Scientist: The starting design is an antibody Fv against an IclR family transcriptional regulator from Pseudomonadota, possibly just one domain of it.

Target: MAGSQIERAFSLVESLTGEPQGLPLQTLAERLDIPKSAAHRMLTELVRLGYVRQNRENSRYQLSAKLVALGFRYLASNGADIIQPILDRLAPGQR

Starting design: VH: EVQLVESGGGLVQPKGSLKLSCAASGFTSNSPYYNWVRQAPGKGLEWVARIFILFGEPVTYYADSVKDRFTISRDDSQSMLYLQMNNLKTEDTAMYYCVRGFMRYWGQGTSVTVSS VL: DIQMTQSPASLSASVGETVTITCRASGNIDDELAWFQQKQGKSPQLLVYNADELLDGVPSRFSGSGSGTQYSLKINSLQPEDFGSYYCQHHYSNPRTFGGGTKLEIK

The two are predicted to dock like this:
Amino acid sequence: MAGSQIERAFSLVESLTGEPQGLPLQTLAERLDIPKSAAHRMLTELVRLGYVRQNRENSRYQLSAKLVALGFRYLASNGADIIQPILDRLAPGQR
Amino acid sequence: EVQLVESGGGLVQPKGSLKLSCAASGFTSNSPYYNWVRQAPGKGLEWVARIFILFGEPVTYYADSVKDRFTISRDDSQSMLYLQMNNLKTEDTAMYYCVRGFMRYWGQGTSVTVSS
Amino acid sequence: DIQMTQSPASLSASVGETVTITCRASGNIDDELAWFQQKQGKSPQLLVYNADELLDGVPSRFSGSGSGTQYSLKINSLQPEDFGSYYCQHHYSNPRTFGGGTKLEIK
């Protein structure tokens, strides 16, 4: 079982979700309180898999559009089930 | 300067309960990872529990020896980690350490003694 | 669950000697192994992570090695401050079990 690697990968992805300008390696390592080399190794794999990209000008890491595409595929198959509870809260009698 | 300070230890009877606290200070952000590790007198280290936050949801893990008796939790607004210990046994007697991150930061420990 | 078998349980050595402590995992842990030092009456301190990566500030006389299920911590040219207890721990999966420890004593 590689549960700790999965935990770190999703934590890195989550740290990047609120950062449209990206984050440098040191900041990502500090936020997760993990060693810089451990963060770098994981980010290198996420870049190789296409879920993270590294900006060539400033070396910051950003999420790639691949995660957005995965989300849209899920919405395309289940959109009504996801959206209907939200609509019910906003205007229960006016759907 | 970063610091982890445990509190809440003491003497308790078997089948009793105790809640440990750990205050984190000096860190620039909350860590997704916390653990409790214990050490019985004169013995080695034993991992007890782990909590991390992913997408706003806690994920917890426990050693088999404490499962269903201990509950790890955290309050990131207060920078606090907790360990609720119920149905305590004499074998739970140990120094309890709060551990943050990739096992990088350790508190000084709080002592728990479970004795008649 | 992955168990860690650490050896030796105790070791006597003189200042200036080189010592090696070993850990064996009951299953592959893919280099997800840490080493800790604990001095008498103190909290443990992380020395090595990911089998061979020293934490900043750890003296270069410490080195970690190994792969798969077999791992070692080597301390070259022992100094007086190196005596104490040493523990390995895997961080591959949960539970994150520790080895039984090695007490390193001055001869």
């Amino acid at each position: 079982m590689a549960g700790s690697q999965i935990e770190r990968a999703f934590s890195l992805v989550e740290s990047l979700t609120g950062e449209p300008q990206g984050l440098p390696l040191q900041t990502l390592a500090e936020r997760l309180d993990i060693p810089k080399s451990a963060a770098h190794r994981m980010l290198t794999e996420l870049v190789r898999l296409g879920y993270v990209r590294q900006n060539r000008e400033n070396s910051r890491y950003q999420l790639s559009a691949k995660l957005v595409a995965l989300g849209f595929r899920y919405l395309a198959s289940n959109g009504a089930d996801i959206i209907q509870p939200i609509l019910d809260r906003l205007a229960p009698g006016q759907r | 300067e970063v610091q982890l300070v445990e509190s809440g230890g003491g003497l308790v009877q078997p089948k009793g309960s105790l809640k440990l606290s750990c205050a984190a200070s000096g860190f620039t952000s909350n860590s997704p990872y916390y653990n409790w590790v214990r050490q019985a007198p004169g013995k080695g280290l034993e991992w007890v529990a782990r909590i991390f936050i992913l997408f706003g949801e806690p994920v917890t893990y426990y050693a088999d020896s404490v499962k269903d008796r201990f509950t790890i939790s955290r309050d990131d607004s207060q920078s606090m980690l907790y360990l609720q210990m119920n149905n305590l046994k004499t074998e739970d007697t140990a120094m309890y350490y709060c551990v943050r991150g990739f096992m990088r930061y350790w508190g000084q420990g709080t002592s728990v003694t479970v004795s008649s | 669950d992955i168990q860690m078998t650490q050896s030796p349980a105790s070791l006597s050595a003189s200042v200036g000697e080189t010592v090696t402590i070993t850990c064996r995992a009951s299953g592959n842990i893919d280099d997800e192994l840490a080493w800790f030092q604990q001095k008498q009456g103190k909290s443990p301190q992380l020395l090595v992570y990911n089998a061979d990566e020293l934490l900043d500030g750890v003296p270069s006389r410490f080195s970690g090695s190994g792969s798969g299920t077999q791992y070692s911590l080597k301390i070259n040219s022992l100094q007086p401050e190196d005596f104490g207890s040493y523990y390995c721990q895997h961080h591959y999966s949960n539970p994150r079990t520790f080895g039984g420890g090695t007490k390193l004593e001055i001869k």

How does it sit?

Colleague: Every structure and outcome here is a model's prediction, untested by experiment. H: and L: mark the heavy and light chains, target residues have no prefix, and numbering is sequential along each chain. On a target helix, H:Arg50 and L:Arg96 form salt bridges with Glu7, and L:Glu32 with Arg8. At a target loop, H:Arg100 pairs with Asp33, while H:Tyr33 and H:Phe102 rest against Ile34.

Scientist: What does the first round, H:Ser31Phe + H:Phe55Arg + L:Arg96Thr, do?

Colleague: H:Ser31 hydrogen-bonds to Asp33, H:Phe55 lies against Glu14, and L:Arg96 pairs with Glu7. The variant ranks worse than the baseline, our best design so far, and has no reliable placement. Losing polar partners for Asp33 and Glu7 may contribute.

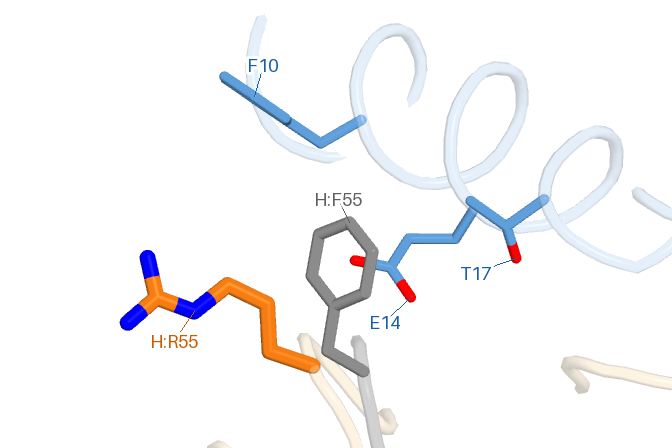
H:Phe55Arg near target Phe10, Glu14 and Thr17, with the old side chain gray, the new one orange and target residues blue. The close-ups each come from a single predicted structure, whose polar contacts are dashed; some don't hold up in repeat predictions, and the text doesn't count them.

Scientist: And L:Asn94Tyr?

Colleague: This CDR-L3 asparagine only grazes Glu7. The substitution is computed to be unfavorable. The pose is too uncertain to show why.

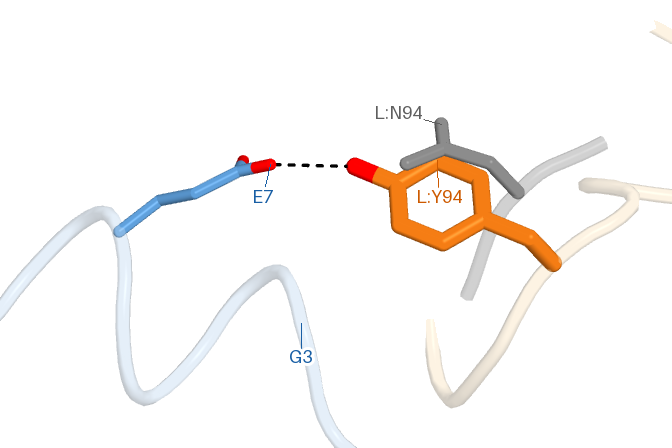
L:Asn94Tyr near target Gly3 and Glu7.

Scientist: What about H:Phe52Val + L:His91Asp?

Colleague: H:Phe52 in CDR-H2 leans on Glu7, and the backbone of L:His91 in CDR-L3 hydrogen-bonds to Ser4. The pair ranks better and becomes the baseline. Both contacts survive, and the aspartate adds a hydrogen bond to Ser4 and a salt bridge to Arg8. Complementing that positive charge plausibly helps, though neither substitution is tested alone.

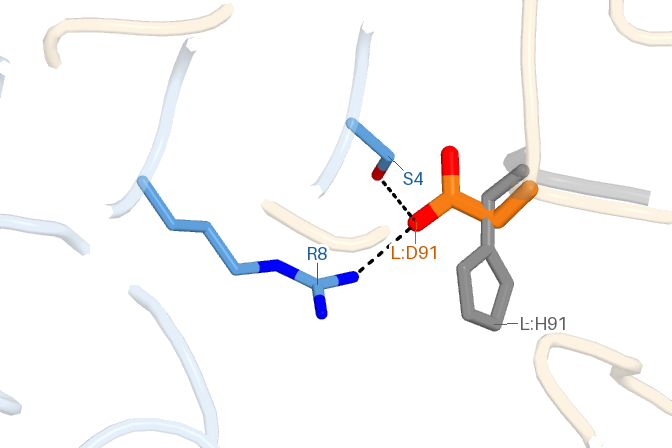
L:His91Asp beside target Ser4 and Arg8.

Scientist: How does H:Phe102Ile fare?

Colleague: This CDR-H3 phenylalanine covers Ile34 and Pro35 and bonds backbone to backbone with Asp33. Isoleucine ranks worse. It keeps the packing, but the backbone bond disappears and H:Tyr33 leaves Ile34. A flat ring may seat the loop better than a branched side chain.

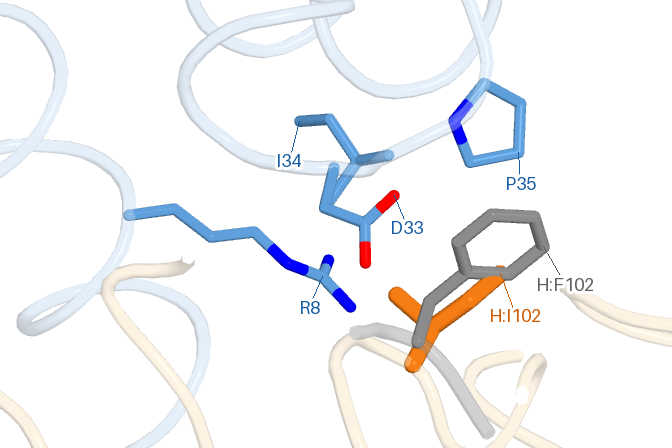
H:Phe102Ile with target Arg8, Asp33, Ile34 and Pro35.

Scientist: And L:Asn94Tyr on this baseline?

Colleague: The asparagine brushes Met1 and Glu7. Tyrosine is computed to be unfavorable. It packs against Glu7 and hydrogen-bonds to it, but H:Val52 loses Glu7, and L:Tyr92 and L:Arg96 lose their bonds to Ser4. Its bulk seems to unsettle its neighbors.

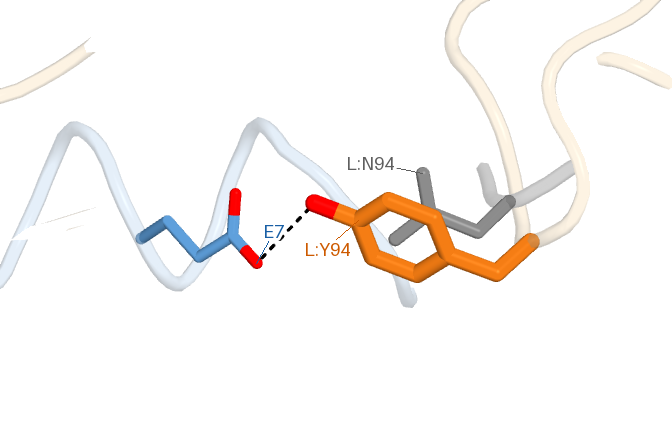
L:Asn94Tyr beside target Glu7.

Scientist: What comes of H:Phe55Lys + L:Tyr49Lys + L:Glu53Gly?

Colleague: H:Phe55 contacts Phe10 and Glu14, framework residue L:Tyr49 rests on Pro35, and L:Glu53 bonds to Ser37 and Arg41. This round ranks far worse, with no dependable pose. Lysines probably replace aromatic packing poorly, though the glycine may also matter.

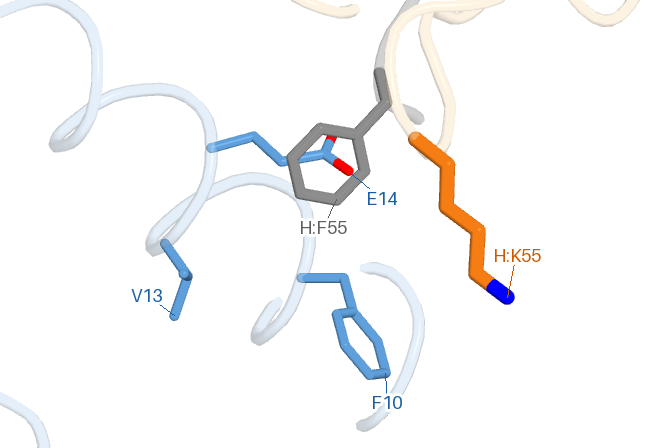
H:Phe55Lys near target Phe10, Val13 and Glu14.

Scientist: And H:Arg50Lys + H:Arg100Lys + L:Asn50Arg?

Colleague: The arginines pair with Glu7 and Asp33 respectively, while L:Asn50 skims Ser37, Ala38 and Arg41. The combination ranks worse, and its placement is unclear. Lysine keeps the charge but lacks arginine's forked hydrogen-bonding group, which these acids may prefer. Arg41 could also repel the new arginine.

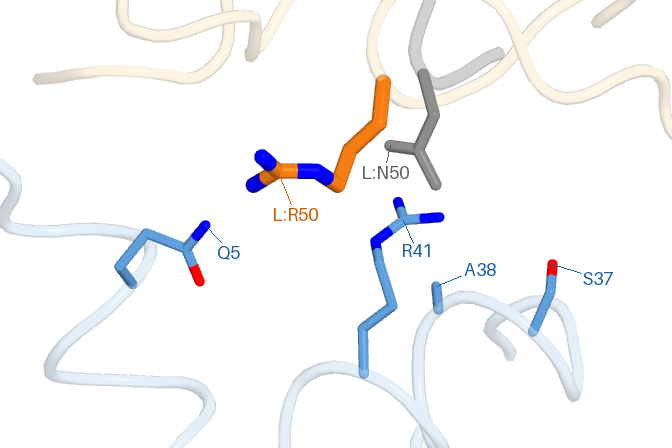
L:Asn50Arg near target Gln5, Ser37, Ala38 and Arg41.

Scientist: What does H:Tyr33Phe do?

Colleague: This CDR-H1 tyrosine hydrogen-bonds to Ser11 and touches Leu32 and Ile34. The ranking is essentially unchanged, so the baseline stays. Phenylalanine lies against Glu7 and Ile34 without the Ser11 bond, suggesting the hydroxyl is dispensable. H:Phe102 also loses its backbone bond to Asp33, so that loss alone may not explain the H:Phe102Ile result.

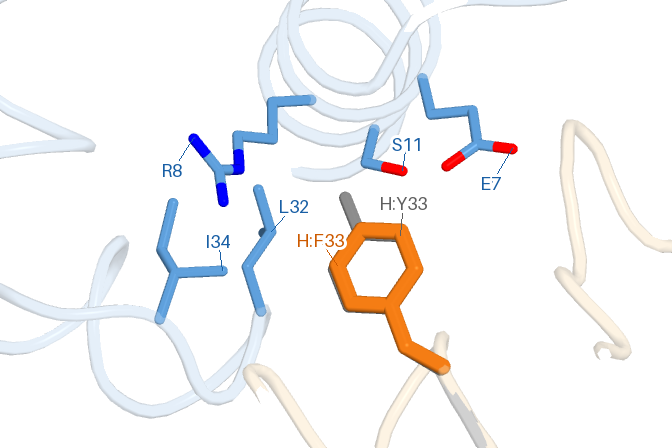
H:Tyr33Phe with target Glu7, Ser11, Leu32 and Ile34.

Scientist: And H:Tyr33Trp?

Colleague: It replaces the same tyrosine, at Ser11, Leu32 and Ile34. Tryptophan is computed to be favorable and is carried forward. It spans Glu7, Arg8, Ser11 and Ile34, while the H:Gly101 backbone gains a bond to Asp33. The broader ring likely fills the space between the target's helix and loop more fully.

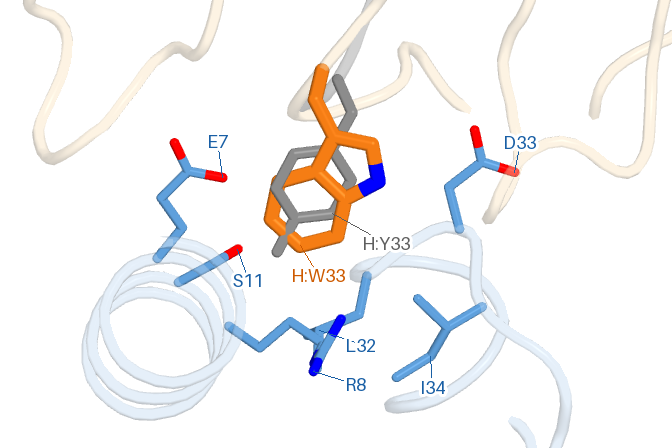
H:Tyr33Trp with target Glu7, Arg8, Ser11 and Ile34.

Scientist: How about L:Ser93Tyr?

Colleague: This CDR-L3 serine touches Met1. The variant ranks about level and is not kept. Tyrosine also touches Met1, apparently offering little more, and L:Asp30 loses its bond to Gln5.

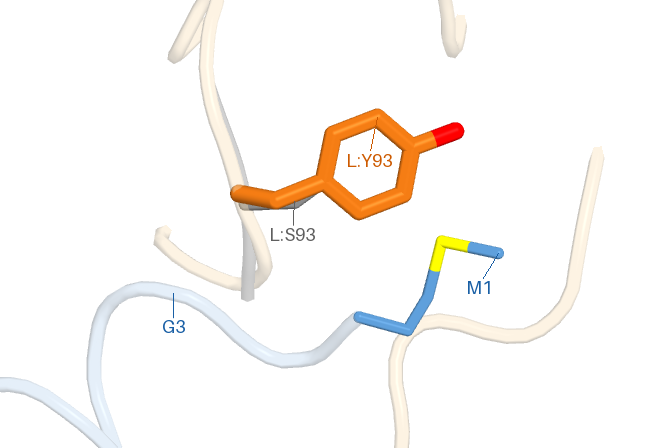
L:Ser93Tyr near target Met1 and Gly3.

Scientist: What happens with H:Trp33Ile?

Colleague: The tryptophan lies across Glu7, Arg8, Ser11 and Ile34. Isoleucine is computed to be strongly unfavorable, and no trustworthy pose emerges. Since phenylalanine matches tyrosine and tryptophan beats it, this site seems to need aromatic surface beyond simple hydrophobicity.

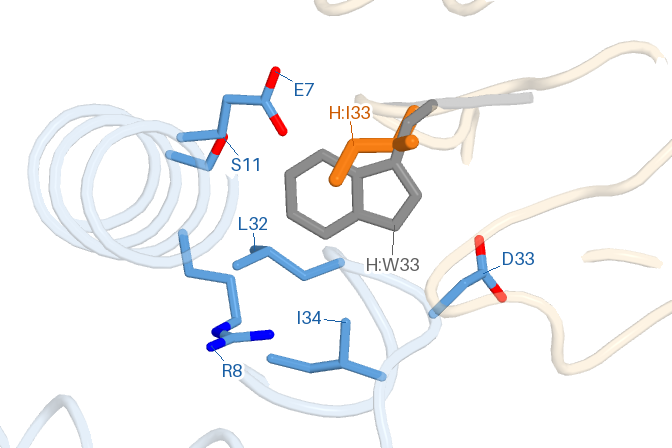
H:Trp33Ile with target Glu7, Arg8, Ser11 and Ile34.

Scientist: And L:Glu53Ser + L:Asp91Asn + L:Tyr92Leu?

Colleague: L:Glu53 bonds to Ser37, and L:Asp91 to Ser4 and Arg8. L:Tyr92 touches Ala2 and makes backbone bonds with Gly3 and Ser4. Together the substitutions rank better, giving a new baseline. The serine has no lasting contact, and the other two keep only backbone bonds to Ser4. These contacts don't explain the gain, but the salt bridge from L:Asp91 appears expendable here.

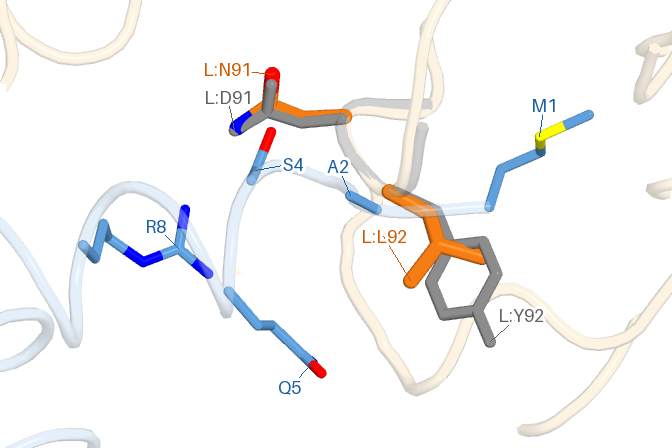
L:Tyr92Leu + L:Asp91Asn near target Ala2, Ser4 and Arg8.

Scientist: What does L:Asn94Tyr do in this setting?

Colleague: The asparagine now has no consistent target contact. Tyrosine ranks far worse and leaves the pose unresolved. Crowding is a possible reason, since even a position without contacts can lack room.

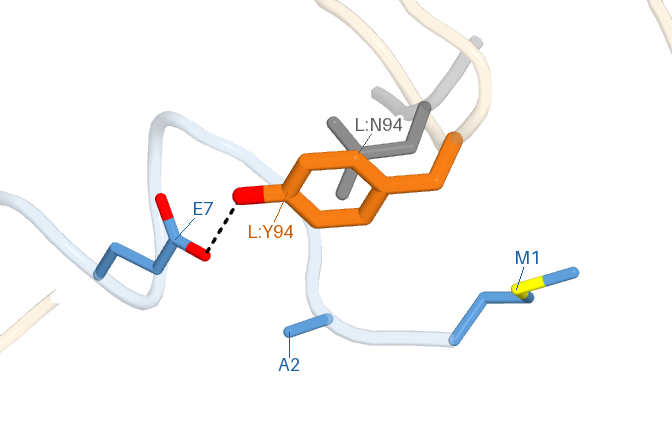
L:Asn94Tyr near target Met1, Ala2 and Glu7.

Scientist: And H:Phe102Ile + L:Asn91Asp + L:Asn94Tyr?

Colleague: H:Phe102 now contacts Arg8, Asp33, Ile34, Pro35 and Ala38, L:Asn91 bonds to Ser4, and L:Asn94 has no steady partner. The set is computed to be strongly unfavorable. Aspartate adds a bond to Ser4 and tyrosine one to Glu7, but isoleucine keeps only Ile34 and Pro35, and H:Arg104 loses its hold on Asp33. The isoleucine and tyrosine each rank worse alone, making them the likelier causes.

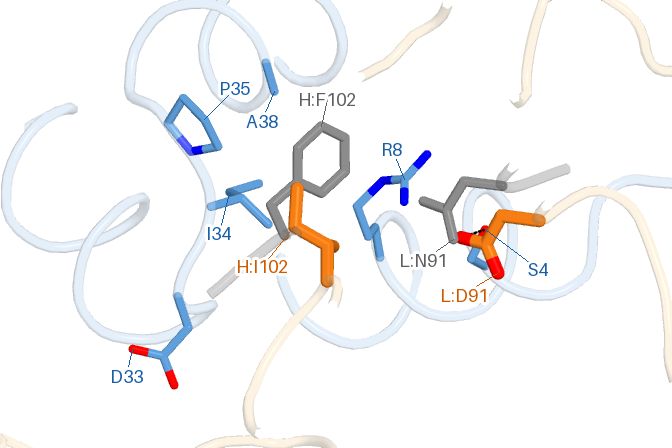
H:Phe102Ile + L:Asn91Asp with target Ser4, Arg8, Asp33, Ile34, Pro35 and Ala38.

Scientist: What about H:Arg50His + H:Ile53Leu + H:Phe102Val?

Colleague: H:Arg50 pairs with Glu7, H:Ile53 scarcely reaches Glu14, and H:Phe102 sits between Arg8 and the Asp33 loop. This round ranks far worse. Histidine makes a hydrogen bond in place of the salt bridge, leucine finds no stable contact, and valine touches only Met1 and Pro35. H:Gly101 and H:Arg104 lose hydrogen bonds to Asp33. The missing charge and ring may both contribute.

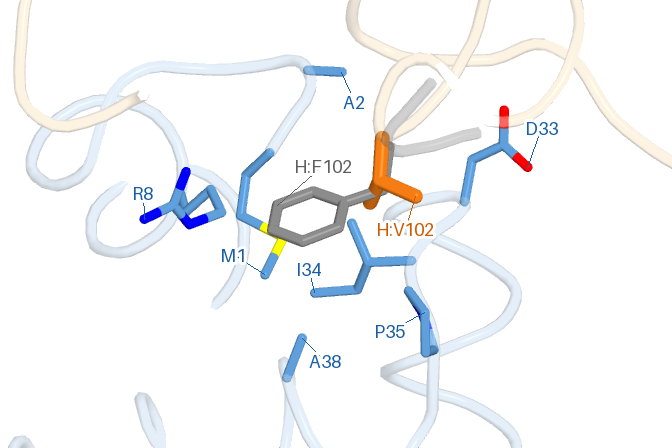
H:Phe102Val with target Met1, Arg8, Asp33 and Pro35.

Scientist: Which design is best overall?

Colleague: The one carrying H:Tyr33Trp + H:Phe52Val + L:Glu53Ser + L:His91Asn + L:Tyr92Leu. It ranks far better than the start, with moderate confidence in its predicted interface.

Its sequence: VH: EVQLVESGGGLVQPKGSLKLSCAASGFTSNSPWYNWVRQAPGKGLEWVARIVILFGEPVTYYADSVKDRFTISRDDSQSMLYLQMNNLKTEDTAMYYCVRGFMRYWGQGTSVTVSS VL: DIQMTQSPASLSASVGETVTITCRASGNIDDELAWFQQKQGKSPQLLVYNADSLLDGVPSRFSGSGSGTQYSLKINSLQPEDFGSYYCQHNLSNPRTFGGGTKLEIK

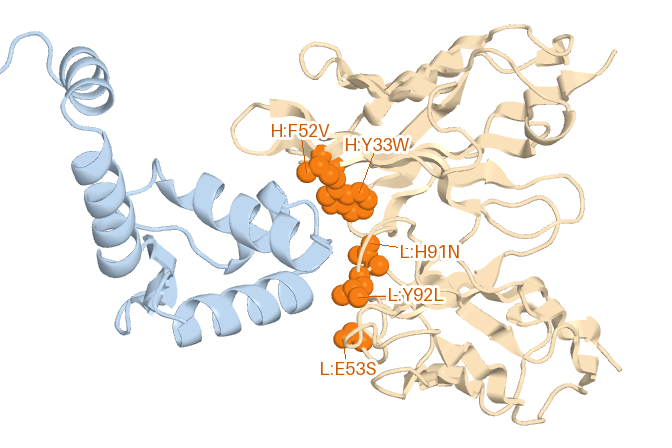
The final complex, with the target pale blue, the binder pale orange and side chains that differ from the start as orange spheres.

Scientist: So what does this target want from a binder?

Colleague: The predictions favor aromatic rings between Arg8 on the helix and Ile34 on the loop, namely H:Trp33 and H:Phe102, both supported by single substitutions. Around them, they favor complementary charges: H:Arg50 and L:Arg96 for Glu7, H:Arg100 and H:Arg104 for Asp33, and L:Glu32 for Arg8. H:Phe55 and L:Tyr49 add aromatic packing, while L:Asn91 and L:Leu92 hold Ser4 through their backbones. Those surrounding preferences are less certain, resting on contacts or combined substitutions. The predictions argue against branched aliphatic replacements for the two central rings, against giving up the arginines, and against tyrosine at L:Asn94, even when it gains a hydrogen bond.